The target is an FAD-dependent oxidoreductase from Paenibacillus, and the sequence used here may be just one domain of it.

Target sequence: MKQDEHVPTLIIGASMLGLGLASSKGGDAVVLESGNSVGSEFIRSFKLSRPWIPAEEASPSREIREELTKRNIMSGEGSIHLPGLMPVMIKHIKEHDLQVRMQSSVVNVSMREGKFVVLYYDASGLRTITADKLVDTSIPCSTKPECLRVKAKSLNVMIMGLPEGSDFVAAEGYEIRRGRFDSETILRFPLDPNEDWISARSRLFQFWLNRPLSLKPYAFVTHAEEFDMEYEEARQQIAPGWEWLPSAFYANPLEAFDQGFHYGKGDF

The binder is an 84-residue minibinder, with this starting sequence: MDFDFDYNDSSFYIKFQTIAFFVFFDLGMDFNSELHLKIFKIYQEIISNNIKDKEELKEVFKSYLDIDDKEADKLVKAFKMYFG

Predicted complex (target, then binder):
Amino acid sequence: MKQDEHVPTLIIGASMLGLGLASSKGGDAVVLESGNSVGSEFIRSFKLSRPWIPAEEASPSREIREELTKRNIMSGEGSIHLPGLMPVMIKHIKEHDLQVRMQSSVVNVSMREGKFVVLYYDASGLRTITADKLVDTSIPCSTKPECLRVKAKSLNVMIMGLPEGSDFVAAEGYEIRRGRFDSETILRFPLDPNEDWISARSRLFQFWLNRPLSLKPYAFVTHAEEFDMEYEEARQQIAPGWEWLPSAFYANPLEAFDQGFHYGKGDF
Amino acid sequence: MDFDFDYNDSSFYIKFQTIAFFVFFDLGMDFNSELHLKIFKIYQEIISNNIKDKEELKEVFKSYLDIDDKEADKLVKAFKMYFG
């Protein structure tokens, strides 16, 4: 007789929100992450954080914030240097024994006798796990992509150079925002919501070649590996016990983590 | 050559930076604007001079980061694991 794997809560995406939820559930949760890294919705998209000062901060959120502050990764106002977030979150996963499965991609979701049946694929092939509750925190809503609705999409670019005065510049067809450090400057290049990767890269490179005088002092470093998406809603119920909580709805990675934790405790 | 750097890979900078930050985290170094500028200059040096030799890379790290041989060896070793 085959033994089926079951968890009370299955989380899709090792997003900041997904890890916050996992922290609230401990051994009662498993996270399936399709890639090899965590926090990709912020880190790989170059989605700059807005300052966040919590009113009521969960204990694991405070633990992470104190480490980020100690290492000078986060400012007193809550701005975070995104590449520095990765080692801190890996430490948190290890110290709290969170069950995060990398390179684990959802194939199908079905219902059986009141439980979610999730088929996923990893390096060893197809796997099945059942859950009482299914929380999708992935960028595209991998469990039900038809739910994906975004206000805006952009291809962000790391550029290098000394900013000219302002921390934020908006112009026709682009924005510039200074990151946590003066050396960290992000160009946000807006896209059509349906624009594909090939078109986006082509338009970006043409724009950069012909860039305005204000951008001439900057050097092009690299573009992001994920699109930066602005989501319409913080939470969408797909079915009873099956929800999509897009992590990057929140403007700060630690805010997203804290919201995931509070959701898991039932007081979001 | 000691390293298989693909300078045309759009993710090379991100991979380079991520490896460096893991090592800096293990060394207990402060993350600041000066360090980030030095990391960018090292990246430019690698590309401009087509550096693929570990002794050359070690000297570049020492030159820009003001670190000793032991610390530089840790960086080179981490890069070998990913790019060798």
């Amino acid at each position: 007789m085959k033994q089926d794997e079951h968890v009370p809560t299955l989380i899709i995406g090792a997003s900041m929100l997904g890890l916050g939820l996992a922290s609230s559930k401990g051994g009662d949760a498993v996270v399936l992450e399709s890639g090899n890294s965590v926090g990709s919705e912020f880190i790989r998209s170059f989605k700059l954080s807005r300052p966040w000062i919590p009113a009521e901060e969960a204990s694991p959120s405070r633990e992470i914030r104190e480490e980020l502050t100690k290492r000078n990764i986060m400012s007193g106002e809550g701005s975070i240097h995104l590449p520095g977030l990765m080692p801190v979150m890996i430490k948190h996963i290890k110290e709290h024994d969170l069950q995060v499965r990398m390179q684990s991609s959802v194939v199908n979701v079905s219902m059986r006798e009141g439980k979610f049946v999730v088929l996923y694929y990893d390096a060893s092939g197809l796997r099945t796990i059942t859950a009482d509750k299914l929380v999708d925190t992935s960028i595209p809503c991998s469990t039900k992509p038809e739910c994906l609705r975004v206000k805006a999409k952009s291809l962000n670019v790391m550029i290098m150079g000394l900013p000219e005065g302002s921390d934020f510049v908006a112009a026709e067809g682009y924005e510039i925002r200074r990151g946590r450090f003066d050396s960290e400057t992000i160009l946000r290049f807006p896209l059509d919501p349906n624009e594909d990767w090939i078109s986006a890269r082509s338009r970006l490179f043409q724009f950069w070649l012909n860039r305005p005088l204000s951008l001439k002092p900057y050097a092009f470093v690299t573009h992001a590996e994920e699109f930066d998406m602005e989501y319409e809603e913080a939470r969408q119920q797909i079915a009873p016990g099956w929800e999509w909580l897009p992590s990057a709805f929140y403007a700060n990675p630690l805010e997203a983590f804290d919201q995931g934790f509070h959701y898991g405790k039932g007081d979001f | 050559m000691d390293f298989d750097f693909d300078y045309n890979d759009s993710s090379f900078y991100i991979k380079f930076q991520t490896i460096a930050f893991f090592v800096f985290f293990d060394l207990g170094m402060d993350f600041n604007s000066e360090l980030h500028l030095k990391i960018f200059k090292i990246y430019q040096e690698i590309i401009s001079n087509n550096i693929k030799d570990k002794e050359e890379l070690k000297e570049v790290f020492k030159s820009y980061l003001d670190i000793d041989d032991k610390e530089a060896d840790k960086l080179v070793k981490a890069f070998k694991m990913y790019f060798g």

The site on the target spans helices (including Arg71, Pro83, Met86 and Pro87), strands (including Met158, Met160 and Val221) and loops (including His81 and Phe181 to Glu184). The binder meets it with helix 1, helix 2 and nearby loops. All structures and binding changes here come from a computer model judging predicted interfaces, and none is measured. Every mutation is made in the binder, on the running best.

## Mutant 1: position 13

The mutation p.Tyr13His is predicted to diminish binding. In helix 1, Tyr13 rests against the target's Met158, Val221 and Thr222. With histidine, the model cannot place the binder reliably, so there are no new contacts to compare. A smaller, more polar ring may suit this largely hydrophobic patch less well.

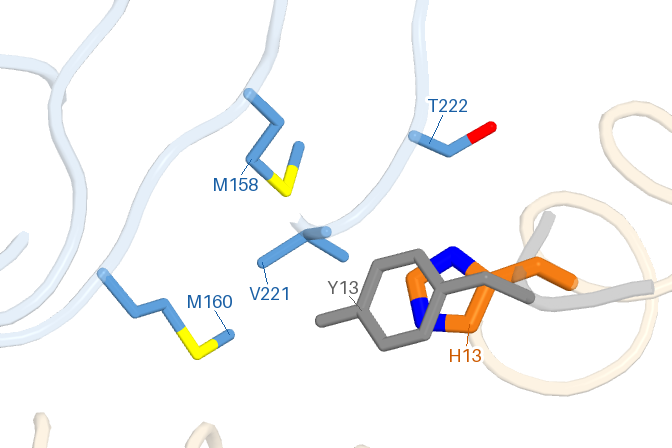
The p.Tyr13His mutation by target Met158, Met160, Val221 and Thr222, with the old side chain gray, the new one orange and target residues blue. These views use one predicted model apiece and draw its polar contacts as dashes; some don't hold up in repeat predictions, and the text doesn't count them.

## Mutant 2: position 25

With p.Phe25Lys, predicted affinity is about the same. Phe25, in helix 1, lies against target Arg71 and forms a backbone hydrogen bond with it. Lysine loses that bond and brings like charges together, but its long chain still lies along the arginine, which may be enough. The starting design remains the running best.

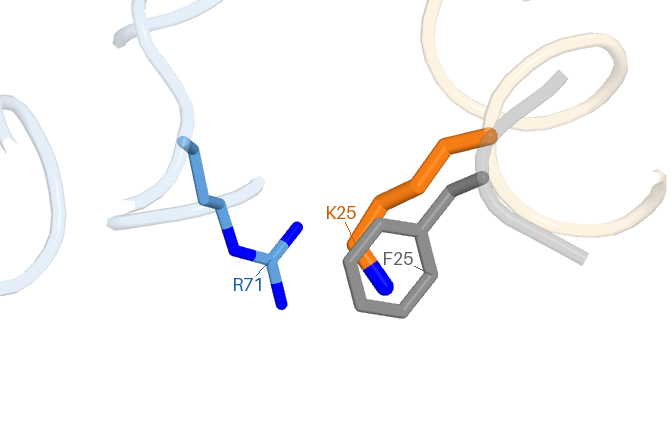
The p.Phe25Lys mutation beside target Arg71, with the old binder overlaid on the new pose.

## Mutant 3: position 43

The p.Tyr43Phe mutation is predicted to be harmless, though no help. This helix 2 tyrosine only grazes target Val221, and phenylalanine makes no lasting contact. The hydroxyl seems to matter little at this edge of the interface.

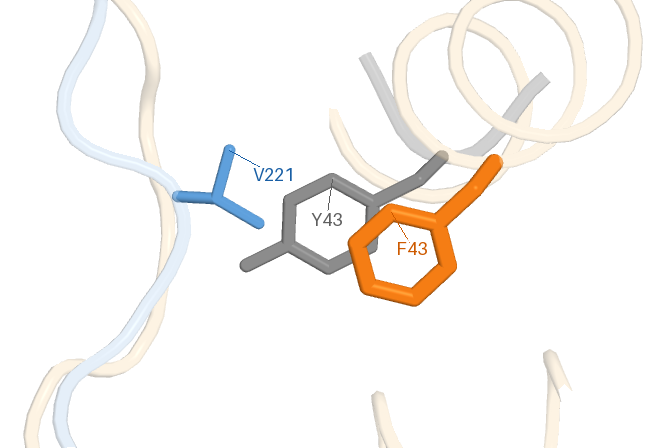
The p.Tyr43Phe mutation near target Val221.

## Mutant 4: positions 25 and 33

Together, p.Phe25Tyr and p.Ser33Asp are predicted to boost binding. Tyr25 still leans on target Arg71, without the backbone hydrogen bond. In helix 2, Asp33 keeps serine's hydrogen bond to the backbone of target Asp182 and adds contact with Phe181, although it sits close to Asp182's negative charge. Neither mutation is tested alone, so the credit cannot be divided. Both enter the running best.

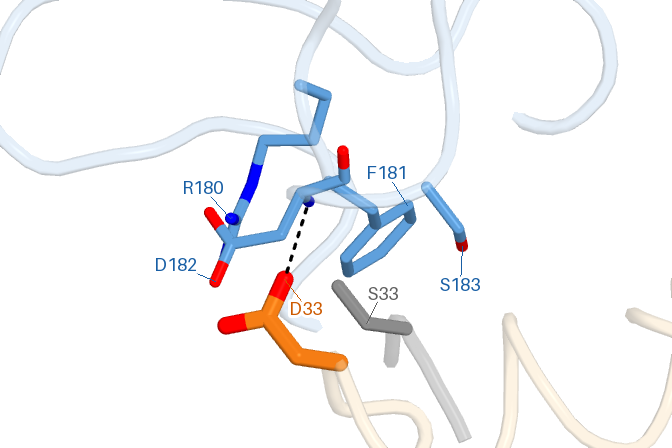
The p.Ser33Asp mutation beside target Arg180, Phe181, Asp182 and Ser183.

## Mutant 5: positions 25 and 40

The pair p.Tyr25Lys and p.Phe40Arg underperforms in silico. Lys25 hardly reaches target Arg71. In helix 2, Phe40 covers the target's Met158, Met160 and Ser183; arginine keeps the Met160 contact and hydrogen bonds to the backbone of Ile159 and Ser183. Since lysine was tolerated at 25 earlier, a charge on the methionine patch is the likelier cost, though this mutant does not isolate it.

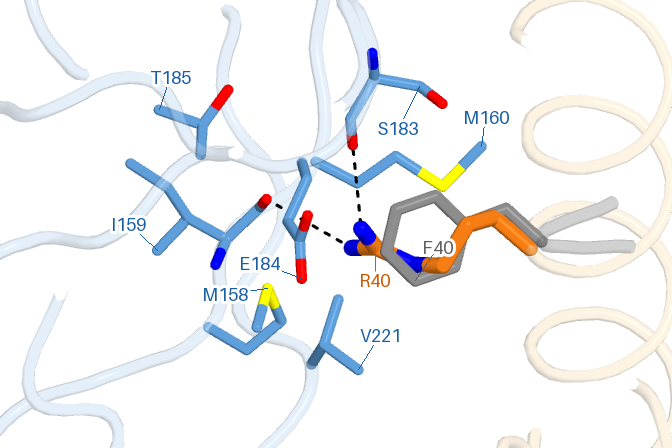
The p.Phe40Arg mutation among target Met158, Ile159, Met160, Ser183, Glu184, Thr185 and Val221.

## Mutant 6: position 25

Predicted affinity holds steady with p.Tyr25Glu. The ring's contact with target Arg71 gives way to a salt bridge, apparently an even trade. Neither charge at this position has made much difference on its own, and Tyr25 stays.

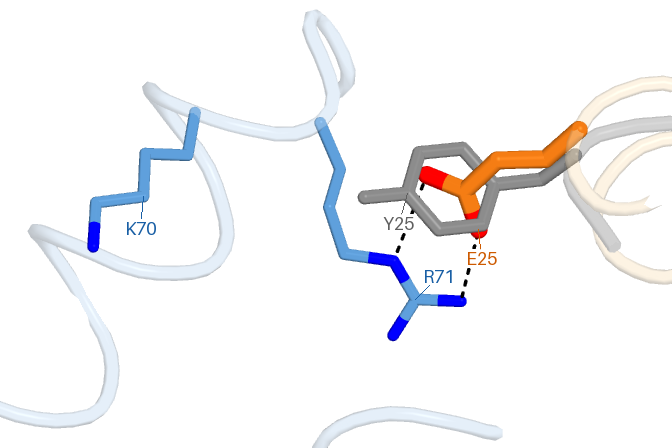
The p.Tyr25Glu mutation beside target Lys70 and Arg71.

## Mutant 7: position 31

The p.Phe31Ala mutant is far more likely to bind, by the model. In the loop between the helices, Phe31 touches target Phe181 and makes a backbone hydrogen bond with Asn72. Alanine keeps both, adds contact with Ile73, and bonds backbone to backbone with Arg71.

The pose shifts too: binder Ile14, Phe21 and Phe22 gain contacts with target Glu225, Pro83 and Met86, respectively, and binder Asp9 no longer sits close to the like-charged Glu225. Removing the bulky ring plausibly lets the binder settle better. Ala31 joins the running best.

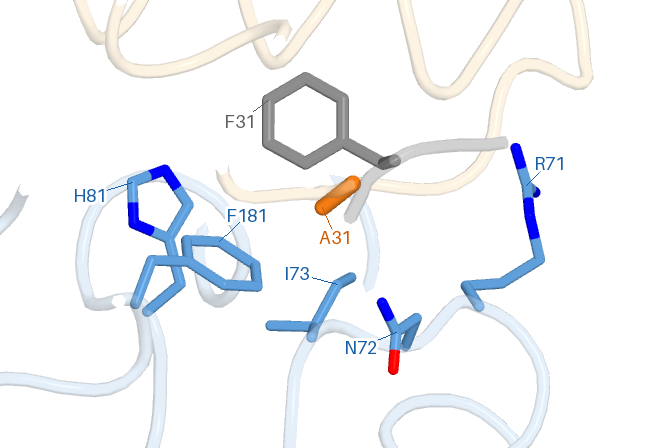
The p.Phe31Ala mutation with target Arg71, Asn72, Ile73, His81 and Phe181.

## Mutant 8: position 21

In silico, p.Phe21Tyr outperforms the running best. This helix 1 ring already lies on target His81 and Pro83. Tyrosine preserves those contacts, extends to Gly84 and hydrogen bonds to His81, so the hydroxyl probably pays off by finding a partner without displacing the ring. Binder Ile14 and Thr18 also engage target Arg44. Tyr21 is carried forward.

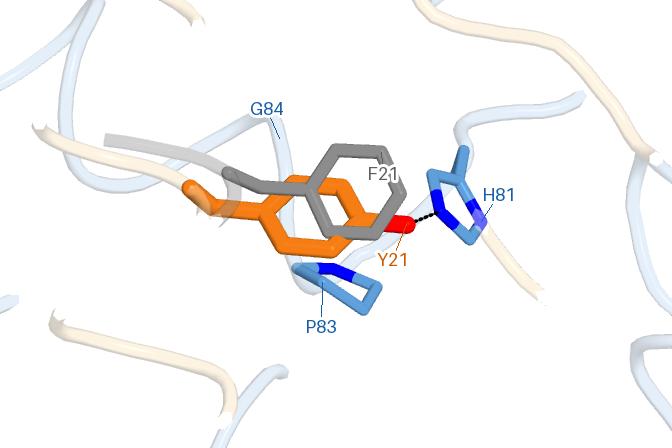
The p.Phe21Tyr mutation against target His81, Pro83 and Gly84.

## Mutant 9: position 21

Predicted affinity is much lower with p.Tyr21Lys. Tyrosine spans target His81, Pro83 and Gly84, whereas the lysine mutant yields no trustworthy pose. This surface seems to want a flat ring, which a flexible, charged chain cannot imitate.

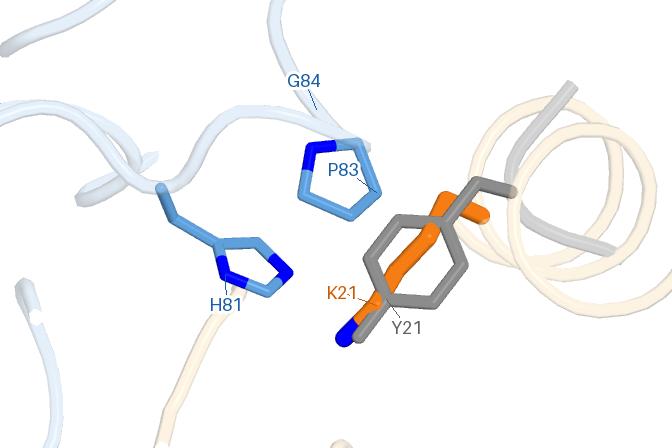
The p.Tyr21Lys mutation by target His81, Pro83 and Gly84.

## Mutant 10: position 30

The p.Asp30Glu mutation is predicted to be very harmful. In the loop, Asp30 sits against target Arg71, while glutamate hydrogen bonds to Asn72 instead. Farther off, binder Ile14 loses target Arg44, Thr222 and Glu225. The charge is unchanged, so the extra length may be disturbing how the binder sits.

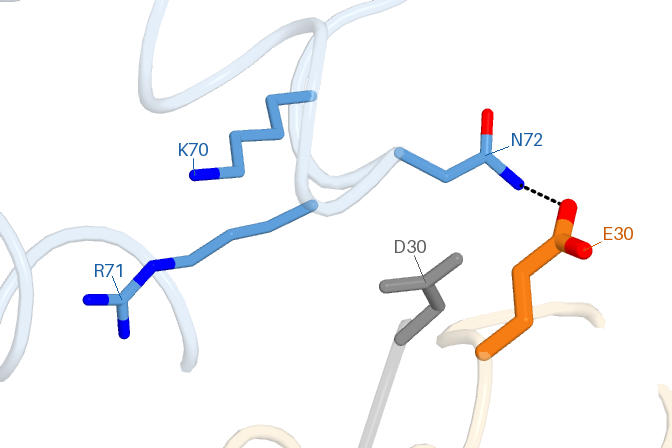
The p.Asp30Glu mutation near target Lys70, Arg71 and Asn72.

## Mutant 11: position 36

The model expects little change in binding from p.His36Asn. In helix 2, His36 touches target His81, Ser183 and Glu184, and hydrogen bonds to Ser183. Asparagine retains the His81 contact and that bond, which may be what matters here. His36 stays.

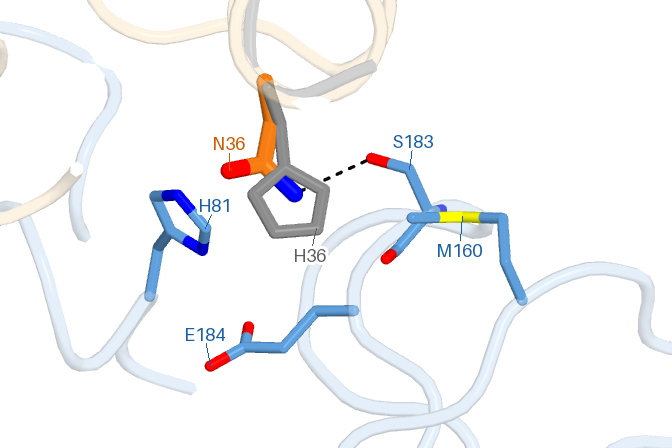
The p.His36Asn mutation among target His81, Met160, Ser183 and Glu184.

## Mutant 12: positions 13 and 30

Combining p.Tyr13Leu with p.Asp30Ile is predicted to diminish binding sharply. Leu13 keeps target Met158 but loses Val221, and Ile30 only brushes Lys70, Arg71 and Asn72. Binder Ile14 also leaves target Arg44, Phe46 and Thr222 for other contacts. Both positions have proved sensitive on their own, so either mutation could be responsible.

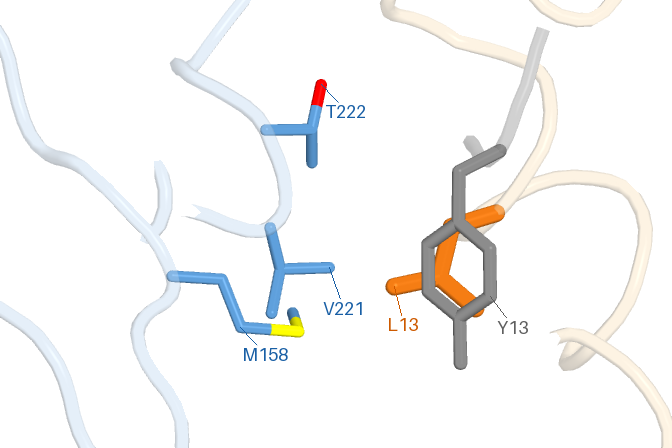
The p.Tyr13Leu mutation by target Met158, Val221 and Thr222.

## Mutant 13: positions 17 and 36

With p.Gln17Phe and p.His36Tyr, the design is much less likely to bind, by the model. Phe17, in helix 1, touches target Pro83 just as glutamine does. Tyr36 reaches target Met160 and Phe181 but gives up the Ser183 hydrogen bond. Binder Ser10 and Ile14 both lose target Thr222. The added bulk may push the binder out of position, though the two effects cannot be separated.

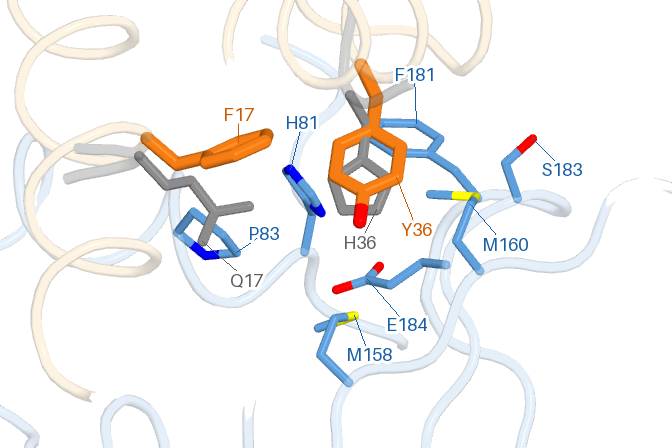
The p.His36Tyr and p.Gln17Phe mutations with target His81, Pro83, Met158, Met160, Phe181, Ser183 and Glu184.

## Mutant 14: position 43

The p.Tyr43Trp mutation is predicted to be neutral. Like tyrosine, the larger ring merely skims target Val221, again suggesting a peripheral position. Tyr43 stays.

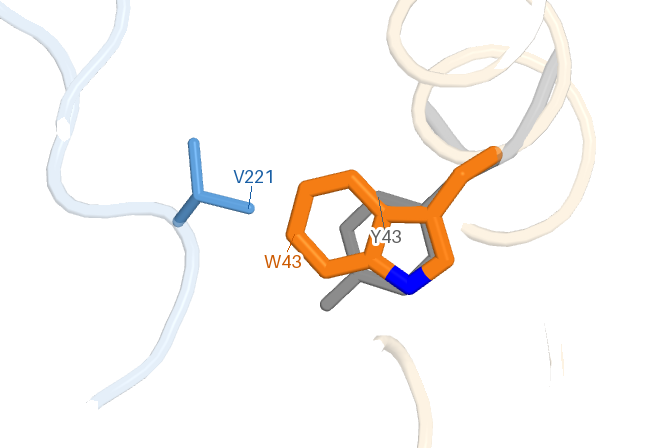
The p.Tyr43Trp mutation near target Val221.

## Mutant 15: position 22

The p.Phe22Tyr mutant underperforms badly in silico. In helix 1, Phe22 nestles against the target's Met86, Pro87 and Ile90; tyrosine keeps only Pro87. Binder Ile14 and Thr18 also lose target Arg44. Unlike at position 21, the added hydroxyl finds no hydrogen bond to the target, and it probably fits poorly among these hydrophobic side chains.

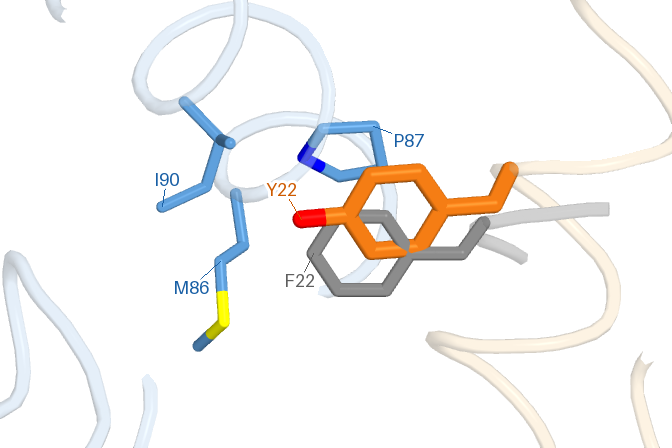
The p.Phe22Tyr mutation against target Met86, Pro87 and Ile90.

## Mutant 16: position 32

Predicted affinity is essentially unchanged by p.Asn32Thr. Either loop residue makes only glancing contact with target Asn72 and Phe181, so there is presumably little to gain or lose. Asn32 stays.

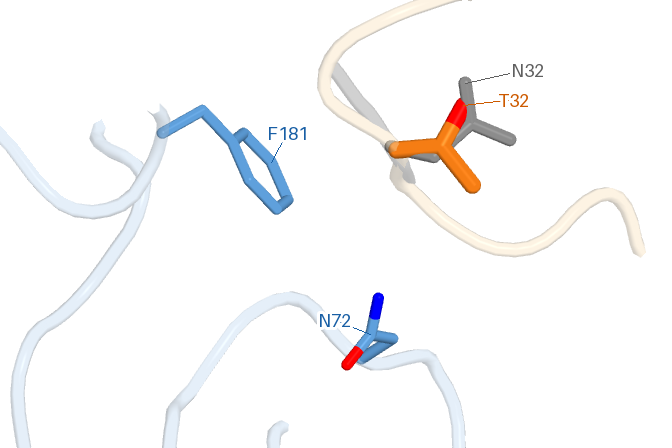
The p.Asn32Thr mutation near target Asn72 and Phe181.

## The final design

The best design overall is mutant 8, carrying p.Phe21Tyr, p.Phe25Tyr, p.Phe31Ala and p.Ser33Asp. It is predicted to bind far better than the start, and its interface is modelled with confidence.

Final sequence: MDFDFDYNDSSFYIKFQTIAYFVFYDLGMDANDELHLKIFKIYQEIISNNIKDKEELKEVFKSYLDIDDKEADKLVKAFKMYFG

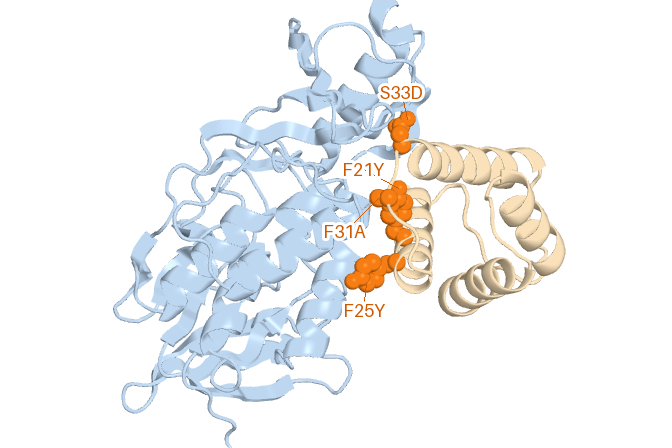
The whole final complex, with the target pale blue, the binder pale orange and side chains that differ from the start as orange spheres.

## What this target wants

The predictions favor aromatic rings along binder helix 1: Tyr13 on target Met158 and Val221, Tyr21 on Pro83 with a hydrogen bond to His81, and Phe22 on Met86, Pro87 and Ile90. Binder Ile14 also appears to matter, since several of the weakest mutants lose its contact with target Arg44.

In the connecting loop, the model prefers the short Asp30 against target Arg71 and the small Ala31, whose backbone bonds to Arg71 and Asn72. In helix 2, it favors a modest polar side chain at 36 that can bond to target Ser183 and, less certainly, a hydrophobic Phe40 over Met160. Tyr25 and Asp33 are favored as a pair, although 25 also accepts charged residues. Positions 32 and 43 tolerate the substitutions tried.

The predictions argue against histidine at 13, lysine at 21, a hydroxyl on the ring at 22, a longer acid at 30 and a bulky ring at 31. Arginine at 40 and added bulk at 17 and 36 are also suspect, though they are seen only in double mutants.